The target is the RNase A-like domain of a CdiA-CT protein from an Actinomycetota bacterium. The site is a β-sheet face where hydrophobic residues lie among lysines and an arginine, bordered by loops.

Target sequence: MAHKFTLNQQPAQTRKAHMGGGTGGGYSSQSSNLSSNIKDLATKYPLNSEGKFGKPGVGKSTQQVPSKDPLATGKEFFKKLSVGGKTKDLANGKGKITTFPDKSTIVFRPVSTSDGSPAMSVIVKGPSGLDYKIHFVKEVG

Starting binder, a 73-residue minibinder: MKKLKLNELFGNDDELFDYLKELAKRFYRRLFGEADEDDYLDVFPFLVEKAFEIADEFSEEETFEEYKAELAA

Modelled complex:
């Protein structure tokens, strides 16, 4: 019953990504969803017990990632988390948005209006999905 | 007043994204009745793109209500 109703979903099966034969280096090594990208990035930036990057921030559903170079770290996050997604620019250079086939979404804002810090919204679709924001902040020190 | 900026409409962009999620959920529910928890993601990325396009074009006569109507389209 749910199968008939959910026909508005994009093709869930990977037809183009089904590589078939050989691994002669022509195949993409990129992850097909945001959850896998998060696990890959977690080898460098550990996740907390909720599966989120960083420490609790000031705002609702926000985390902070301290960095010596917050903008560079934010760009690294966005680049690595966006693998396998479709990226578009937001108007007037205000940021970028990446969407995935499962509709997971990340939005990167180099200068947030809340505190000027680089910020990223992270939405992972699914039962254990994440929906939070990361602010990249200068290290105390 | 002058042109409205995004943070003057929503407090800040964290609040904007929270608003856009709720708008997407209400819009989807009104059109289709009950829906899966995540079905709002069909509309949410579009609303994000529109919010930044519209917020930079506001004048004093282009009020918050007109902006909300644009997003509901």
């Amino acid at each position: 019953m749910a199968h008939k109703f959910t026909l508005n979903q994009q093709p869930a099966q990977t037809r183009k990504a089904h590589m078939g034969g050989g691994t002669g280096g022509g195949y993409s090594s990129q992850s097909s969803n945001l959850s896998s990208n998060i696990k890959d990035l977690a080898t460098k930036y550990p996740l907390n017990s909720e599966g989120k990057f960083g420490k609790p921030g000031v705002g609702k559903s926000t985390q902070q990632v301290p960095s010596k170079d917050p903008l560079a770290t934010g760009k690294e996050f966005f680049k690595k988390l966006s693998v396998g997604g479709k990226t578009k620019d937001l108007a007037n250079g205000k940021g970028k948005i990446t969407t995935f086939p499962d509709k997971s979404t990340i939005v990167f804002r180099p200068v947030s209006t809340s505190d000027g810090s680089p910020a990223m919204s992270v939405i992972v679709k699914g039962p254990s999905g994440l929906d939070y924001k990361i602010h990249f902040v200068k290290e105390v020190g | 007043m002058k042109k409205l900026k995004l943070n003057e409409l929503f407090g800040n962009d964290d609040e904007l994204f929270d608003y856009l999620k709720e708008l997407a959920k209400r819009f989807y529910r009104r059109l289709f009745g009950e829906a899966d928890e995540d079905d709002y993601l069909d509309v949410f990325p579009f609303l994000v793109e529109k919010a930044f396009e519209i917020a930079d074009e506001f004048s004093e006569e282009e009020t918050f209500e007109e902006y909300k109507a644009e997003l509901a389209a």

The binder's helix 1 brings acidic side chains to target R109 and K133, while helix 2 lies across target L90, I97, V107 and I123. All structures and binding effects described here are computed, and none has been measured. Each mutant is compared with the reference, meaning the best design so far, beginning with the starting binder.

## Mutant 1: D14W and D38Q

Together, D14W and D38Q come out far behind in the prediction. Binder D14 normally forms a salt bridge with target R109, hydrogen-bonds to H135 and rests against K133, and loop residue D38 bonds to the backbone of target G126. A bulky, neutral tryptophan seems ill suited to that basic patch, but the mutant has no reliable placement and the two effects can't be separated.

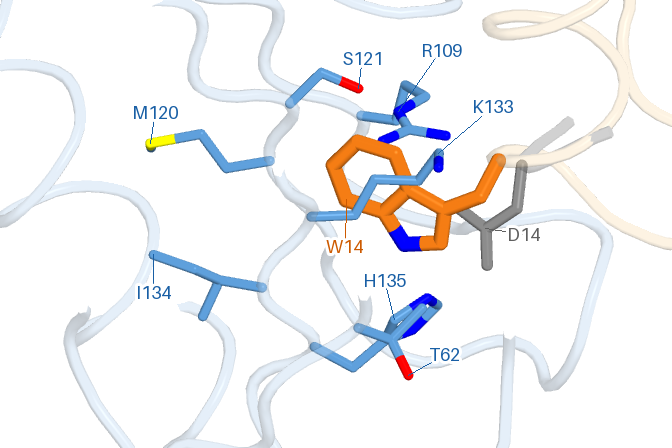
D14W overlaid on the reference pose, with the old side chain gray, the new one orange, and target residues, including R109, K133 and H135, blue. Throughout, dashed lines are the polar contacts of just the one model drawn; some don't hold up in repeat predictions, and the text doesn't count them.

## Mutant 2: D56Y

D56Y is predicted to destabilize the complex severely. The loop aspartate hydrogen-bonds to target N92. Tyrosine may be too large to keep that contact, though the mutant's position is too uncertain to tell.

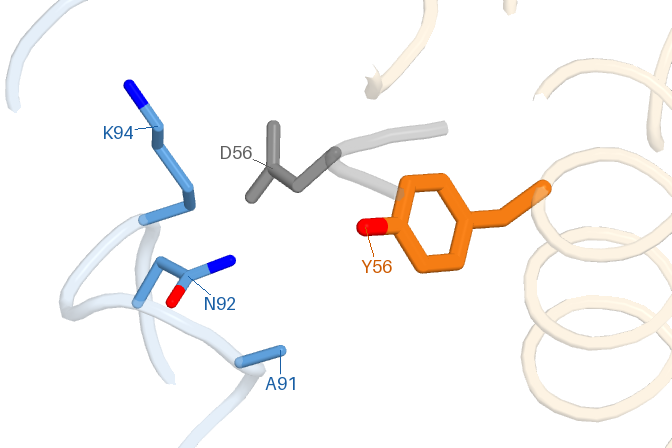
D56Y overlaid on the reference pose, near target A91, N92 and K94.

## Mutant 3: D13S

Predicted affinity falls sharply with D13S. In helix 1, D13 pairs with target R109 and hydrogen-bonds to both the side chain and backbone of T113. Serine is shorter and uncharged, which probably breaks up this network, and no dependable binding mode emerges.

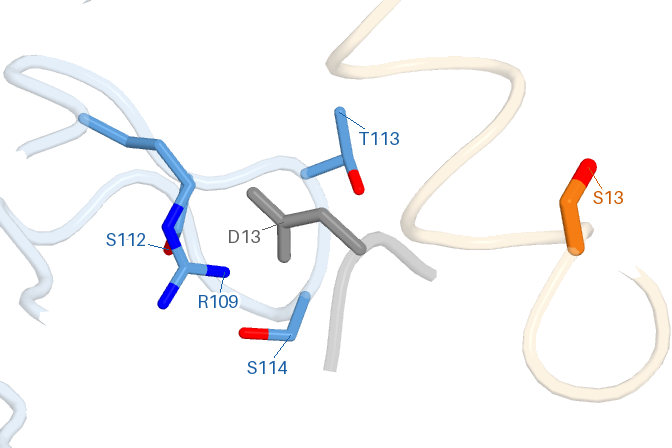
D13S overlaid on the reference pose, with target R109, S112, T113 and S114.

## Mutant 4: D13E

D13E is expected to hurt, though less than serine. Its pose is also doubtful. Glutamate keeps the charge but adds a methylene, so the likely lesson is that bonding to target R109 and T113 together takes the right length as well.

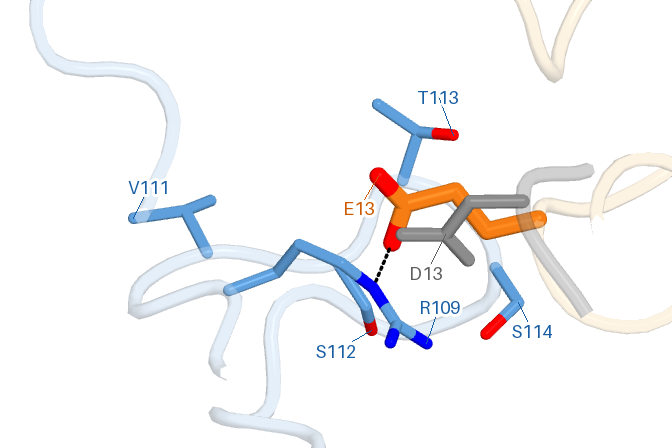
D13E beside target R109, S112 and T113.

## Mutant 5: L41I and E49I

The prediction puts L41I with E49I far behind. On helix 2, L41 nestles against target K103, I123 and K125, and E49 forms a salt bridge with K88. Isoleucine's β-branch suits helices less well and cannot replace that charge pair. Either substitution could be responsible, and the model offers no trustworthy new contacts.

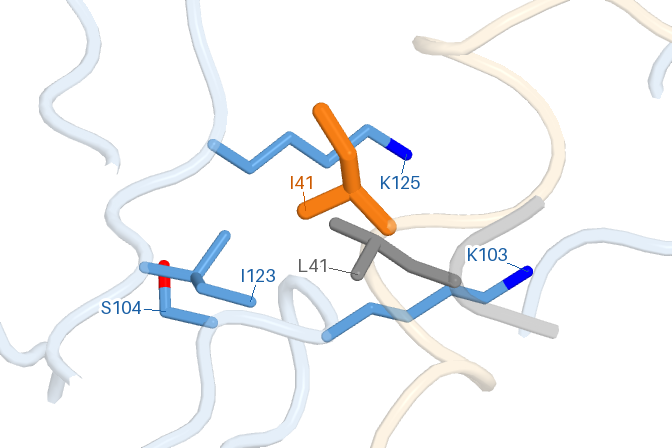
L41I overlaid on the reference pose, among target K103, I123 and K125.

## Mutant 6: D39N

D39N comes out ahead in the prediction and becomes the reference. The helix 2 aspartate has no persistent target contact, and asparagine only grazes target K125. Elsewhere, binder F44 gains contact with target T105 and the F52 backbone bonds to N92, while binder K21 loses its packing against D131. A small shift in seating may be involved, since the local contact explains little.

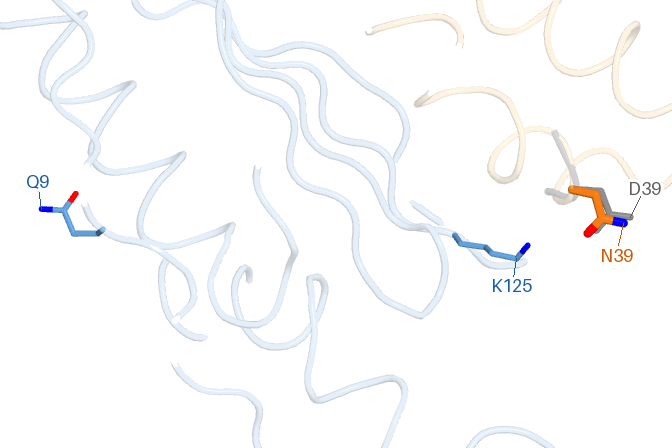
D39N with target Q9 and K125.

## Mutant 7: N7L and D38A

Combining N7L and D38A is expected to hurt badly. Loop position 7 has no lasting hold on the target with either side chain. In this reference D38 only brushes target K125 and G126, and alanine brushes just K125. The salt bridge from binder D42 to target K103 also disappears, but these modest changes don't identify which substitution matters.

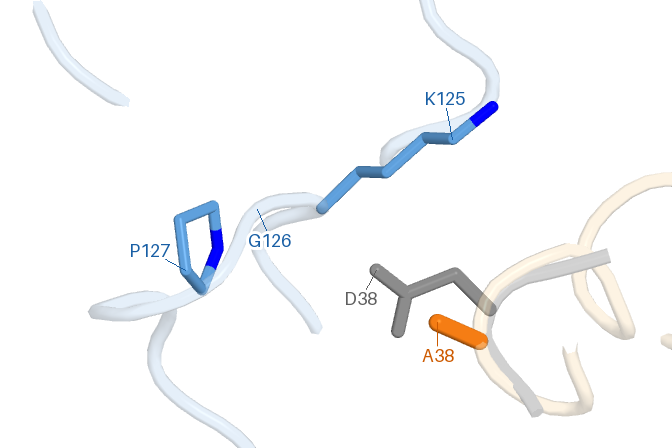
D38A near target K125, G126 and P127.

## Mutant 8: G11P and E49L

Predicted affinity rises with G11P and E49L, and both carry into the new reference. Loop residue G11 hardly reaches target T113, whereas P11 makes a backbone hydrogen bond to it, perhaps because proline stiffens the loop. L49 trades the salt bridge with target K88 for packing against K88 and I97, which makes sense given lysine's long hydrocarbon stem.

The gain comes even though binder V48 loses target L90 and V107, and F52 loses its bond to N92. Neither substitution is tested alone, so the credit belongs to the pair.

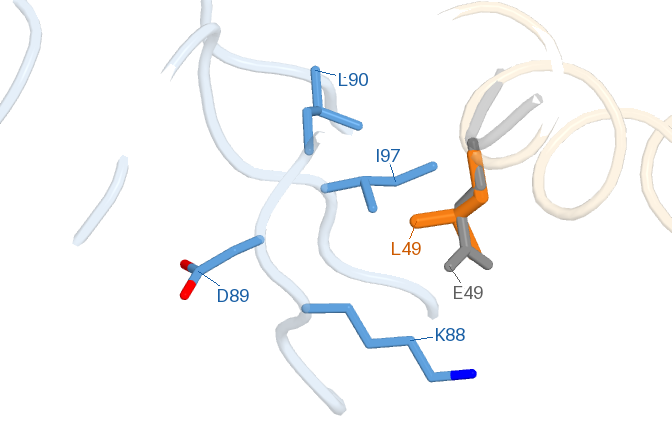
E49L beside target K88, L90 and I97.

## Mutant 9: D13S and F17Y

D13S plus F17Y is predicted to be strongly destabilizing. Serine again removes the carboxylate facing target R109 and T113, and tyrosine adds a hydroxyl to a helix 1 ring that lies against V107 and R109. The binder can't be placed reliably. Since D13S alone already carries a large predicted cost, this says little about F17Y.

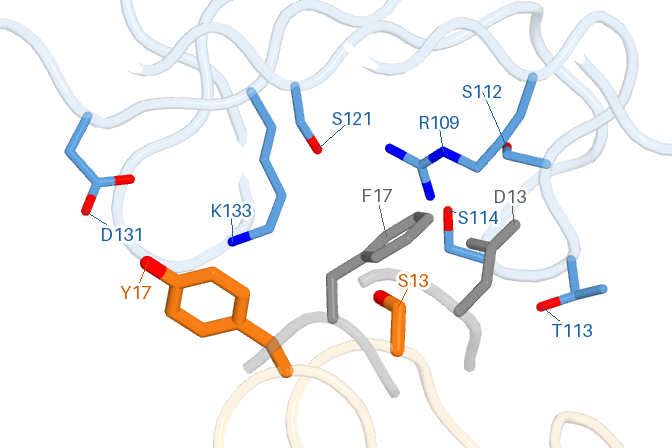
D13S and F17Y overlaid on the reference pose, near target R109, T113 and K133.

## Mutant 10: L41S

With L41S, predicted affinity drops steeply. Serine hydrogen-bonds to target K125 but gives up leucine's packing against K103, I123 and K125. Binder D38 loses its bond to target G126, and P45 replaces F44 against T105. The polar contact appears to be poor compensation for the lost hydrophobic bulk.

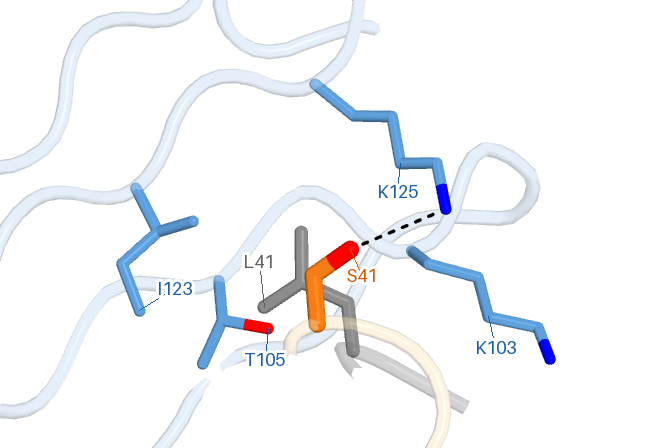
L41S among target K103, T105, I123 and K125.

## Mutant 11: D14E

D14E lands far behind in the prediction, with no settled binding position. The charge is unchanged, so extra length is the likely problem: aspartate reaches target R109 and H135 at once, and glutamate may overshoot. That would also fit the poor showing of the earlier mutant containing D14W.

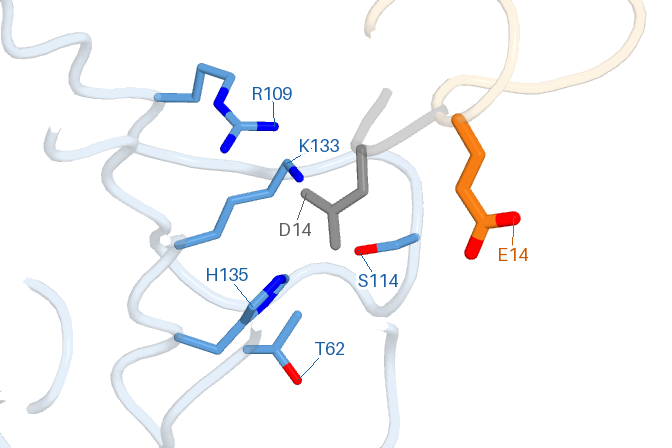
D14E overlaid on the reference pose, with target R109, K133 and H135.

## Mutant 12: F44V

F44V is expected to hurt a great deal. The phenylalanine extends from helix 2 to cover target T105 and I123. Valine is still hydrophobic but probably too short to fill the space, although the modelled pose is too uncertain to confirm a gap.

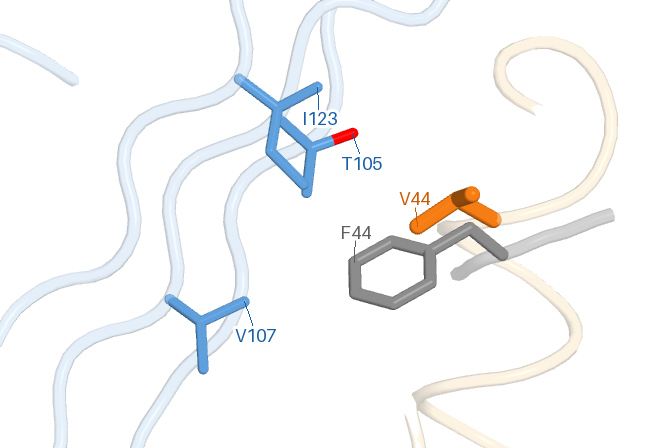
F44V facing target T105, V107 and I123.

## Mutant 13: F17Y and K21E

A large fall in predicted affinity follows F17Y with K21E. Binder K21, on helix 1, forms a salt bridge with target D131, so glutamate would put like charges together. The tyrosine hydroxyl might also disturb the ring's fit against target V107 and R109. With no credible pose, neither explanation can be singled out.

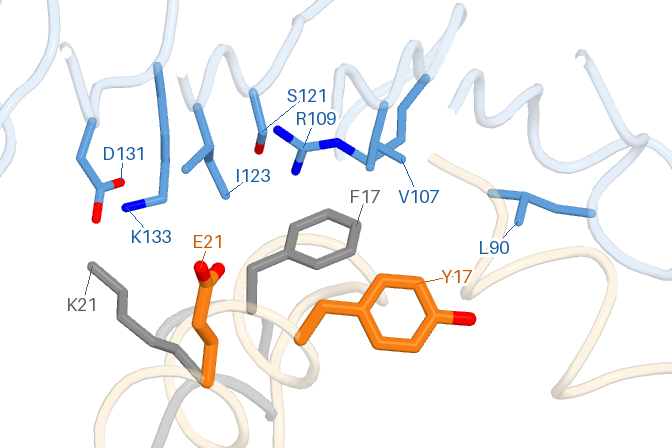
F17Y and K21E overlaid on the reference pose, near target V107, R109 and D131.

## Mutant 14: K21R and E53M

K21R and E53M together are predicted to destabilize the complex greatly. Arginine could in principle keep the salt bridge to target D131, and E53 on helix 2 only skims A91. The old contacts don't account for so large a loss, and the new ones are unreliable.

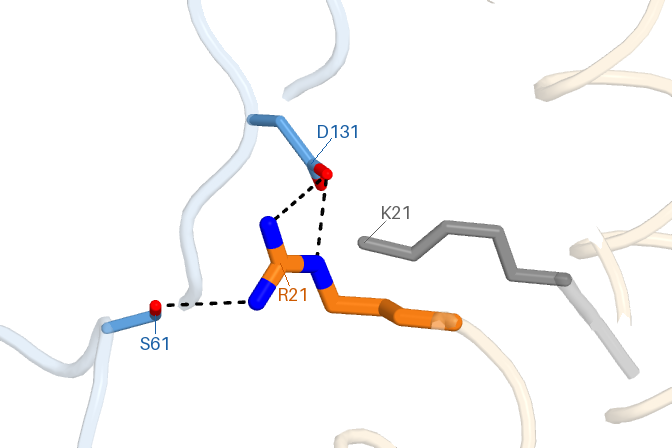
K21R near target S61 and D131.

## Mutant 15: D13K and N39R

The mutant carrying D13K and N39R trails far behind in the prediction and finds no convincing placement. Lysine puts a positive charge where aspartate pairs with target R109, and arginine adds another near target K125. Repulsion is plausible at both spots, though their shares are unknown.

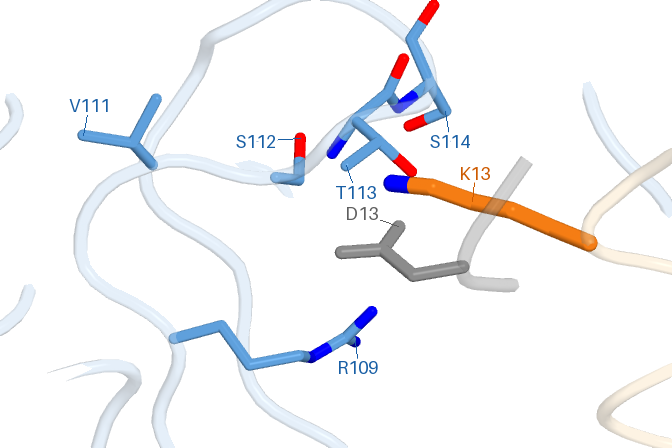
D13K overlaid on the reference pose, beside target R109, S112 and T113.

## Mutant 16: D13N

Predicted affinity plunges with D13N, and the pose is again uncertain. Asparagine nearly matches aspartate in size but can't form the salt bridge with target R109. Taken with the serine, glutamate and lysine mutants, this suggests that position 13 needs both a negative charge and a short reach.

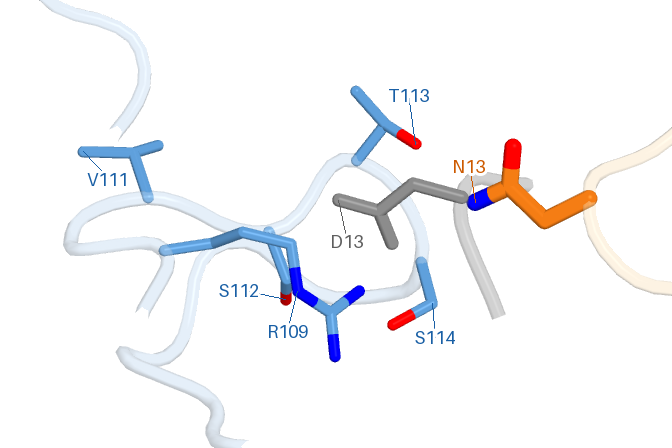
D13N overlaid on the reference pose, with target R109, T113 and S114.

## Mutant 17: D38Q

D38Q is predicted to stabilize the complex, making this mutant the reference. Here D38 lies against target K125 and bonds to the G126 backbone. Glutamine keeps both contacts, packs against G126 and adds a hydrogen bond to the V124 backbone, although binder D13 loses its bond to the T113 side chain.

A longer amide that both donates and accepts hydrogen bonds seems well matched to exposed backbone. This points to D14W as the trouble in mutant 1, though the surrounding sequence has since changed.

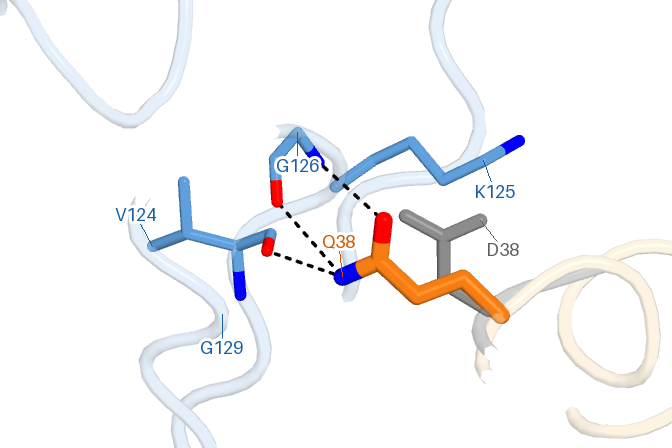
D38Q beside target V124, K125 and G126.

## Mutant 18: L41K

L41K is expected to hurt severely. It swaps the leucine seated on target I123 for a positive charge between K103 and K125, which would probably repel it. No firm pose is found. Along with L41S, the result argues for a nonpolar side chain here.

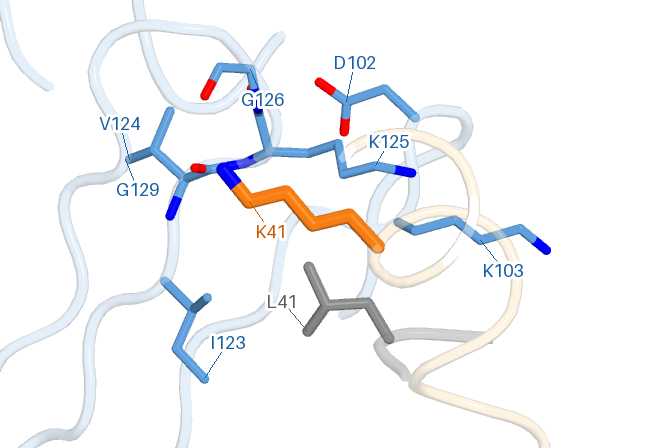
L41K overlaid on the reference pose, among target K103, I123 and K125.

## Mutant 19: L4I

L4I comes out far behind in the prediction. Neither side chain at this loop position makes lasting contact with the target. Binder P11 loses its backbone bond to target T113, while N7 gains contact with T113 and D13 regains its hydrogen bond there. The binder's N-terminal loop may be rearranging, but the contacts don't explain the size of the loss.

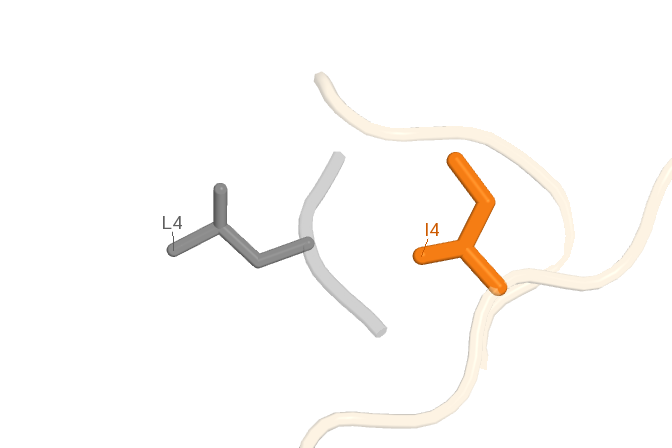
L4I with the old binder overlaid on the new pose and no target residue close enough to draw.

## What the predictions favor

The best design overall is mutant 17, which carries G11P, D38Q, D39N and E49L. It comes out far ahead of the starting binder in the prediction, and its interface is modelled with confidence.

Final sequence: MKKLKLNELFPNDDELFDYLKELAKRFYRRLFGEADEQNYLDVFPFLVLKAFEIADEFSEEETFEEYKAELAA

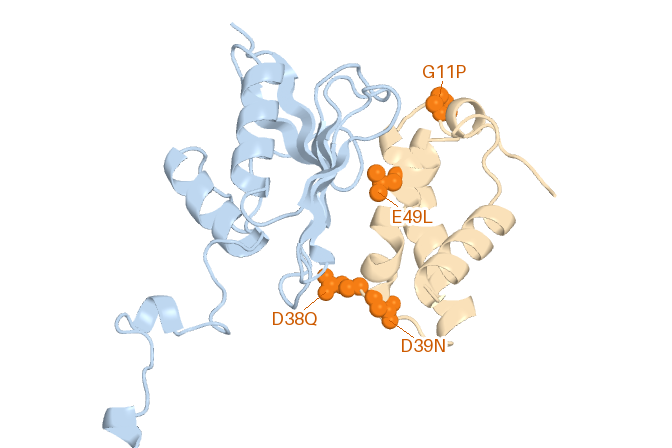
The final complex, with the target pale blue, the binder pale orange and the substituted side chains as orange spheres.

On helix 1, the predictions favor aspartate at binder positions 13 and 14, holding target R109, the T113 loop and H135. Binder F17 covers target V107 and R109, D18 pairs with K133, and K21 pairs with D131, though none of these three is tested alone.

On helix 2, they favor substantial hydrophobic side chains: binder L41 against target I123 and the flanking lysines, and F44 over T105 and I123. Binder P45, V48, L49 and F52 extend that surface across target T99, I97, K88 and L90. At the edges, they favor glutamine at 38 for the target's V124 and G126 backbone, asparagine at 39, and proline at 11 in combination with leucine at 49.

The predictions argue against lengthening either key aspartate, neutralizing D13, shrinking L41 or F44, putting tyrosine at 56, or pointing positive charges into the target's basic patches. They also favor keeping L4, even though it has no persistent contact with the target.